The target is a Leptospira protein annotated as a polyketide cyclase/dehydrase and lipid transport protein. The site combines a helical stretch rich in hydrophobic residues with the neighboring strands and loops, and the binder is an antibody Fv. Nothing here is measured in a lab: structures and outcomes alike come from computational prediction.

Target sequence: MIETKVETLIHKPITEVFSYVRNMLNQTSYNKSIHSVEAINPEATEYKIKIDLGIFHLNEIYKIDEVKENKLIIASCTANGMKFTDRYEFIEDGNHCHLVISDKMELNGLFKLSEGLVKMNLKSQMNENLQSLKKNIESISL

Starting Fv, numbered sequentially along each chain: VH: DVQLQESGPSLVKPSQTLSLTCSVTGDSVTSDYWSWIRKFPGNRLEYMGYVDDDGNSYYNPSLKSRISITRDTSKNQYYLDLNSVTTEDTATYYCANLRNQYWGQGTLVTVSA VL: DIVLTQSPATLSVTPGNSVSLSCRASQSVNQFLHWYQQKSHESPRLLIKYVSIRESGIPSRFRGRGRGTRFRLSINSVETEDFGMYFCQQLGPNTATFGGGTKLEIK

Predicted complex (target, then binder):
Amino acid sequence: MIETKVETLIHKPITEVFSYVRNMLNQTSYNKSIHSVEAINPEATEYKIKIDLGIFHLNEIYKIDEVKENKLIIASCTANGMKFTDRYEFIEDGNHCHLVISDKMELNGLFKLSEGLVKMNLKSQMNENLQSLKKNIESISL
Amino acid sequence: DVQLQESGPSLVKPSQTLSLTCSVTGDSVTSDYWSWIRKFPGNRLEYMGYVDDDGNSYYNPSLKSRISITRDTSKNQYYLDLNSVTTEDTATYYCANLRNQYWGQGTLVTVSA
Amino acid sequence: DIVLTQSPATLSVTPGNSVSLSCRASQSVNQFLHWYQQKSHESPRLLIKYVSIRESGIPSRFRGRGRGTRFRLSINSVETEDFGMYFCQQLGPNTATFGGGTKLEIK
Repeated sequence: MIETKVETLIHKPITEVFSYVRNMLNQTSYNKSIHSVEAINPEATEYKIKIDLGIFHLNEIYKIDEVKENKLIIASCTANGMKFTDRYEFIEDGNHCHLVISDKMELNGLFKLSEGLVKMNLKSQMNENLQSLKKNIESISL
Repeated sequence: DVQLQESGPSLVKPSQTLSLTCSVTGDSVTSDYWSWIRKFPGNRLEYMGYVDDDGNSYYNPSLKSRISITRDTSKNQYYLDLNSVTTEDTATYYCANLRNQYWGQGTLVTVSA
Repeated sequence: DIVLTQSPATLSVTPGNSVSLSCRASQSVNQFLHWYQQKSHESPRLLIKYVSIRESGIPSRFRGRGRGTRFRLSINSVETEDFGMYFCQQLGPNTATFGGGTKLEIK
């Protein structure tokens, strides 16, 4: 089990932060690991993603498992021999939003031999993605 | 320093069970994954299976009906049992730790009448 | 089941020349593709892990590349100690698969 948590203060109202993050099509604008994202159902709760996690080059379904408006998004992706779950937590801080992103990644069987390589710079990468997300949201004129 | 050493018979008759032992020194069999690999006379390699750190075993599907890999934590050993052997099972058998690339020297097992 | 096809089966080379060995997977294996060397009377030796990462102590003349289903091992300026068998190996969650091997021999 590889667990990583990153957080930041975003200087925008919680409703704007939540709306931006909830639209998973925005992932390609801030997440360097994601090459493409495509909603595959009308409810926009399942997305086909192409994601590069170093030694894993995945083309899988990213599924939103739980949504609590302006509070929480839980999403997951299952591939052969690995699974990850993202938790996006939104905490109101005045007119701003404290965003916490947690990831839990499970590698199965012989893939567990690769945990050290996968873990090596995962937190640094997630921090970079989060700062890009912050910049994108804070640059919106609306 | 971690060392792996295979031991067992060099000759097995057809239809019998081939049984090999890997003795591990310098590390615990409960701390990692431990594999069996074999090399046939044509220089072809086959991954046979492994026992994980919890003692669960996983096998190459081509061998699943005939293979057993087990361990003894008190002796710090793990084992290969291959049932119903034929001459096609003649090979050099290796025990290995793939994470850290520890390999035994290999033991040739000949299956013949 | 994943099948790894290596070509050529035998490769004759004069020391000092460079070679490239091919490995093709029957389906995508991501970057879980490794290269082993095995010399006569020796255990297999890991050269390259995860397509392109040299194992500690492996000379820089060994280089791996590829993605998905097509992979290559390059040996730049082959040395006399490089002759022997070369295997690609795919690592899956439940098992591993070796290719049929390429024999590198002196011309």

Binder residues are labeled VH or VL, and unlabeled residues belong to the target. At the start, VH and the third VL loop gather around Leu110, while the first two VL loops cover Ile55 to His57, Ser114 and Leu117. Each variant is compared with the baseline, the best design so far.

VH Y33N ranks far worse. VH Tyr33, in CDR-H1, rests against Leu110, Lys112 and Leu113, whereas asparagine only grazes Gly109 and Leu110. A short polar side chain is probably a poor cover for these leucines, and small gains elsewhere do not compensate.

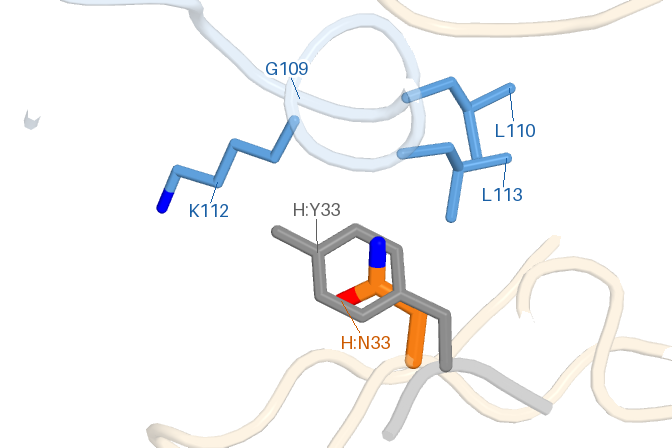
VH Y33N beside Gly109, Leu110, Lys112 and Leu113, with the old side chain gray, the new one orange and target residues blue. Each close-up shows one of several predicted models, with close polar atoms joined by dashes; only those that persist from model to model count as bonds in the text.

VL N30L underperforms badly in silico. In CDR-L1, VL Asn30 hydrogen-bonds to the backbone of His57, which a leucine side chain cannot do. The variant has no reliable predicted placement, so that explanation is only an inference.

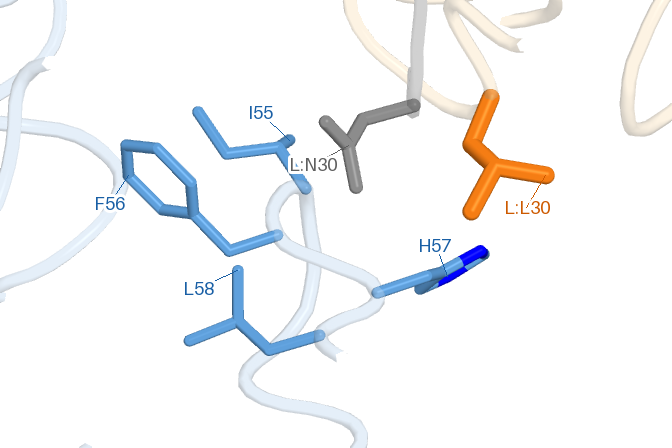
VL N30L, laid onto the earlier design's pose, near Ile55, Phe56, His57 and Leu58.

VL Y50R comes out far behind in the prediction. VL Tyr50, in CDR-L2, lies against Ile55, Ser114 and Leu117 and hydrogen-bonds to Ser114. Again the model cannot settle on a complex. A flexible, charged arginine plausibly suits this largely greasy patch less than a ring with a polar tip.

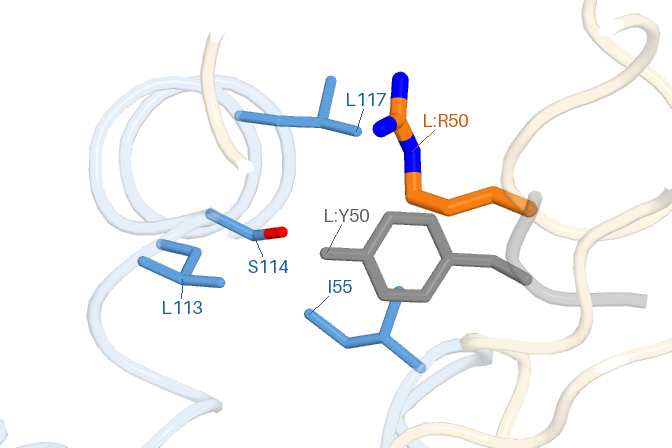
VL Y50R with Ile55, Leu113, Ser114 and Leu117.

VL Q31W is computed to be strongly unfavorable. Tryptophan keeps the glutamine's contact with Ile55 and His57, but the main-chain hydrogen bond to Ile55 disappears. The bulky ring may push CDR-L1 out of alignment with the target backbone.

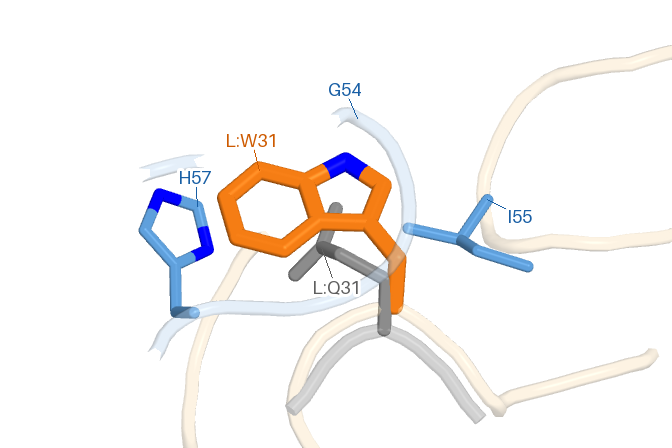
VL Q31W next to Gly54, Ile55 and His57.

VL G92K ranks lower. Glycine and lysine at this CDR-L3 position both make only glancing contact with Leu110 and Phe111, so the contacts do not explain the drop.

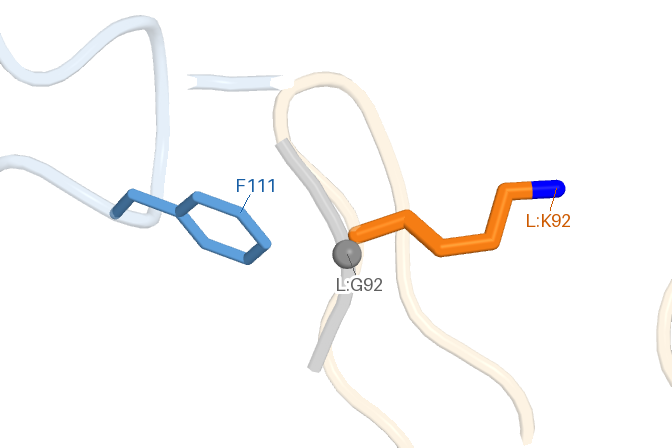
VL G92K near Phe111.

VH Y33L/VL N94Y outperforms the starting design in silico and becomes the baseline. VH Leu33 covers less than tyrosine did but keeps a nonpolar contact with Leu110. In CDR-L3, VL Asn94 scarcely reached Leu110, while its replacement settles against Asn108 and Gly109. Lys112 also gains a salt bridge with VH Asp53 and a backbone hydrogen bond from VH Arg99. Neither mutation can be credited alone.

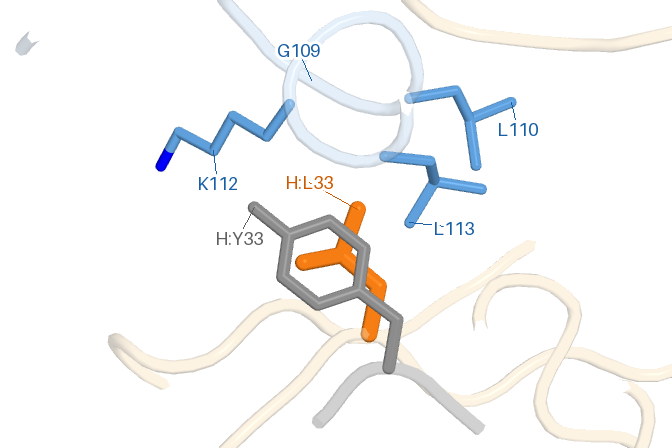
VH Y33L with Gly109, Leu110, Lys112 and Leu113.

VL G92D leaves the ranking about level and is not kept. Aspartate, like glycine, just brushes Leu110 and Phe111. The bond between VL Gln31 and Ile55 is lost, along with some CDR-L3 packing, so losing that bond is not always costly.

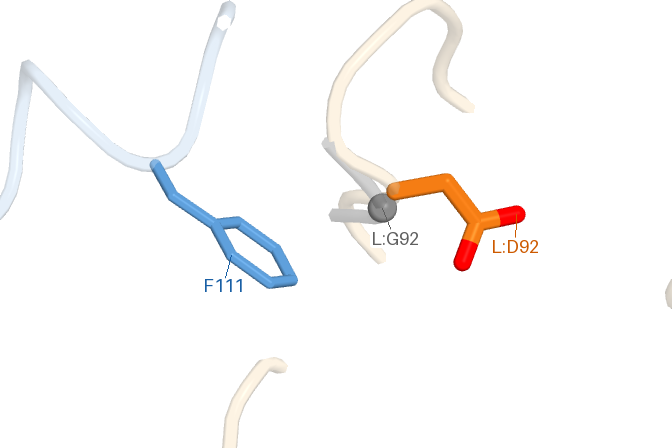
VL G92D near Phe111.

VH R99G/VL F32W ranks much lower. Glycine in CDR-H3 gives up the arginine's hydrogen bond to the Lys112 backbone and most of its contact with Leu113. In CDR-L1, tryptophan keeps the phenylalanine's partners, Ile55, Phe56 and Phe111, and reaches Ser114. It also bonds to the Ile55 backbone, while VL Gln31 stops doing so. The stripped VH side chain or the enlarged VL ring could be responsible.

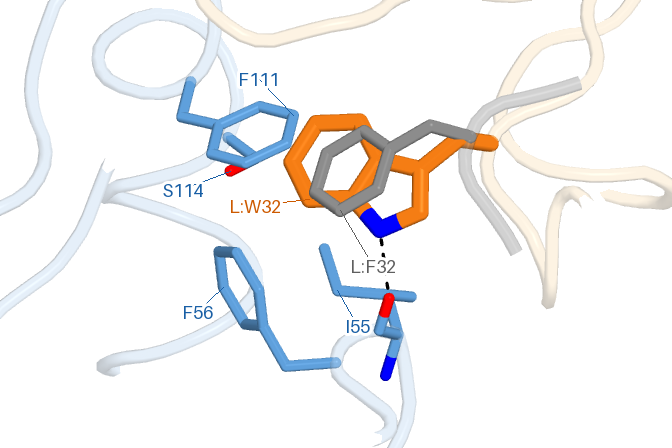
VL F32W among Ile55, Phe56, Phe111 and Ser114.

VL F32H/Y94N comes out behind. Histidine touches the same hydrophobic residues as phenylalanine and, like tryptophan, takes over the Ile55 backbone bond from VL Gln31. Restoring VL Asn94 gives up the packing on Asn108 and Gly109. Both a more polar ring in a greasy spot and the missing tyrosine are plausible costs.

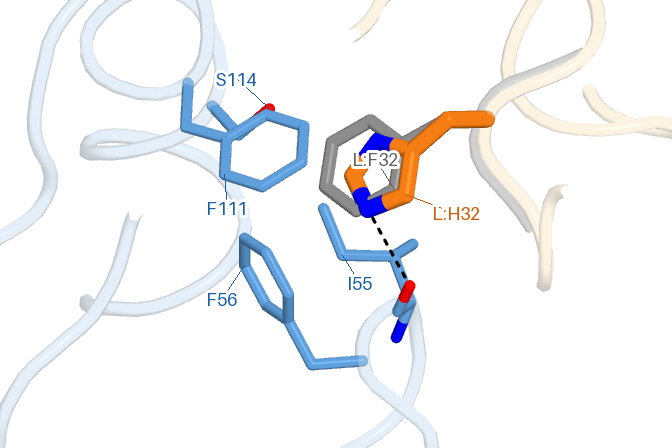
VL F32H among Ile55, Phe56, Phe111 and Ser114.

VL P93S/T95N is computed to be unfavorable. Serine preserves the proline's main-chain hydrogen bond with Leu110 but loses its packing on Asn80, Gly81 and Phe111. VL position 95 stays peripheral with either residue. VL Asn30 also loses its bond to His57, and VL Tyr94 leaves Asn108, suggesting that the rigid proline may help position the wider interface.

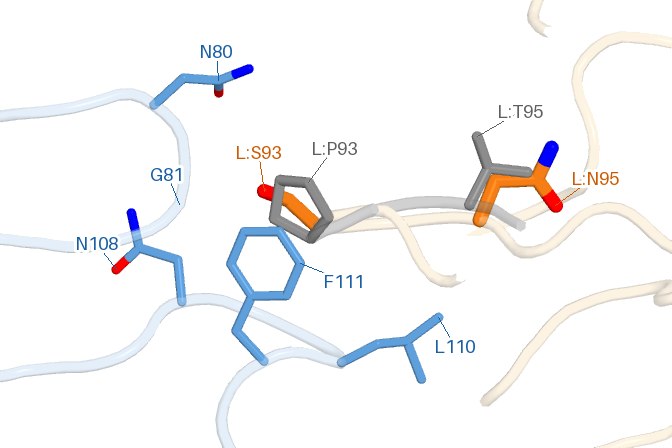
VL P93S/T95N with Asn80, Gly81, Asn108, Leu110 and Phe111.

VH Y50F/VL P93Y ranks far worse. In the baseline, VH Tyr50 of CDR-H2 contacts Gly109 and Leu110, and VL Pro93 nestles against Asn80, Gly81 and Phe111. The variant yields no trustworthy pose. Replacing compact proline with a large ring is the more drastic change, but the lost VH hydroxyl cannot be excluded as a cause.

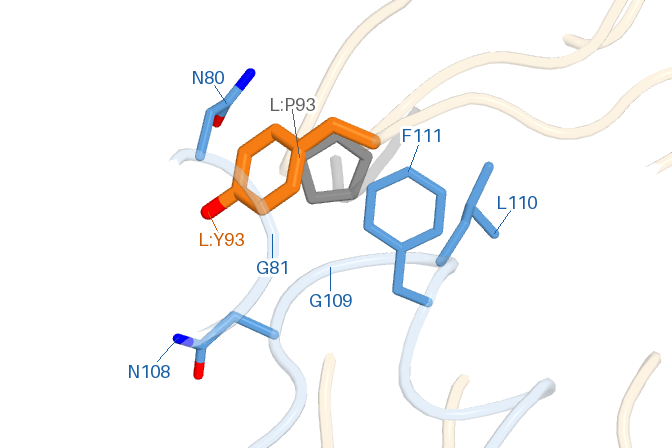
VL P93Y with Asn80, Gly81 and the stretch from Asn108 to Phe111.

VL F32L comes out ahead in the prediction and joins the baseline. Leucine meets Ile55, Phe56 and Phe111 just as phenylalanine does, while VL Asn30 shifts its packing from His57 to Phe56. This position evidently needs no aromatic ring, and a smaller hydrophobic side chain may simply fit better.

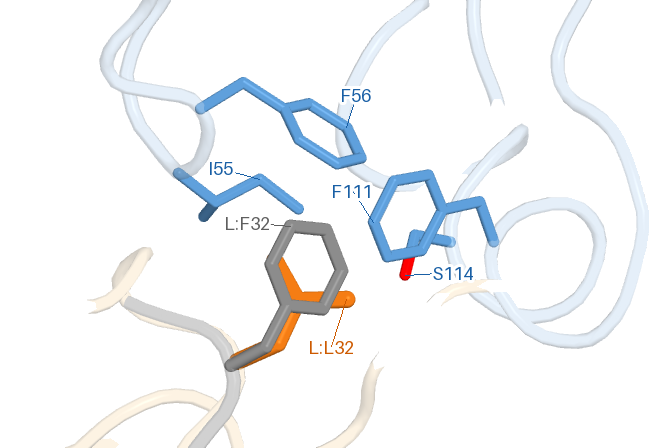
VL F32L among Ile55, Phe56, Phe111 and Ser114.

VH L33I/VL L32P makes no real difference to the ranking, so the baseline stands. Isoleucine holds Leu110 but not Gly109, and proline holds Phe56 and Phe111 but not Ile55. CDR-L1 rearranges its contacts: VL Asn30 now bonds to His57 through its own main chain, and VL Gln31 loses its Ile55 bond while reaching Phe111. These gains and losses may roughly cancel.

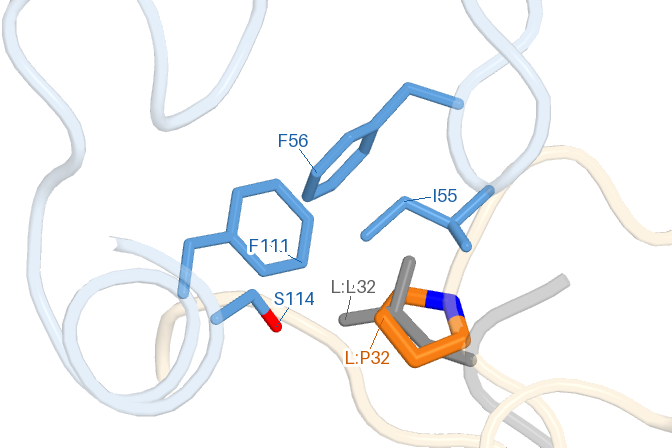
VL L32P among Ile55, Phe56, Phe111 and Ser114.

VL Q31S/L91W ranks higher and is carried forward. Serine keeps the glutamine's packing and main-chain bond with Ile55, and adds a hydrogen bond to His57. In CDR-L3, tryptophan extends the leucine's coverage of Leu110 to include Leu113. Meanwhile VH Leu33 leaves Gly109, VH Tyr47 leaves Leu110, and VH Arg99 loses its bond to Lys112. Both new side chains suit their surroundings, but their contributions cannot be separated.

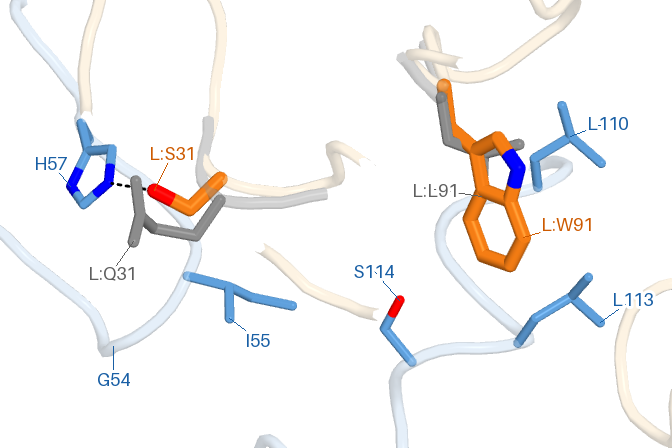
VL Q31S/L91W with Gly54, Ile55, His57, Leu110, Leu113 and Ser114.

That variant is the best overall, carrying VH Y33L and VL Q31S/F32L/L91W/N94Y. It ranks far better than the start, and its interface is predicted with confidence.

Final Fv: VH: DVQLQESGPSLVKPSQTLSLTCSVTGDSVTSDLWSWIRKFPGNRLEYMGYVDDDGNSYYNPSLKSRISITRDTSKNQYYLDLNSVTTEDTATYYCANLRNQYWGQGTLVTVSA VL: DIVLTQSPATLSVTPGNSVSLSCRASQSVNSLLHWYQQKSHESPRLLIKYVSIRESGIPSRFRGRGRGTRFRLSINSVETEDFGMYFCQQWGPYTATFGGGTKLEIK

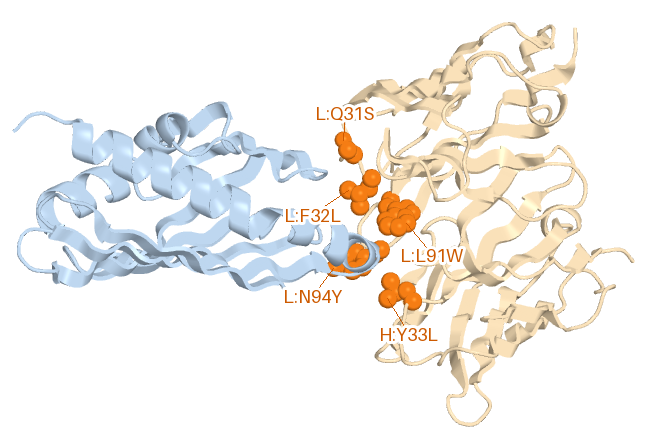
The final complex, with the target pale blue, the binder pale orange and side chains that differ from the start as orange spheres.

The predictions favor nonpolar cover for Leu110 and Leu113, here from VH Leu33 and VL Trp91, supported by VH Tyr50 and VH Arg99. They favor leucine at VL 32 against Ile55, Phe56 and Phe111, and tyrosine at VL 50 beside Ser114 and Leu117. In CDR-L3, the preferred designs keep proline at VL 93 and place tyrosine at VL 94, over Asn108 and Gly109.

Along Ile55 to His57, they favor small hydrogen-bonding residues, namely VL Asn30 and VL Ser31. The final model also pairs VH Asp53 with Lys112 and VL Arg67 with Asp52, though no variant tests those salt bridges directly. The clearest things to avoid, by these computations, are asparagine at VH 33, leucine at VL 30, tryptophan at VL 31, arginine at VL 50 and, less severely, lysine at VL 92.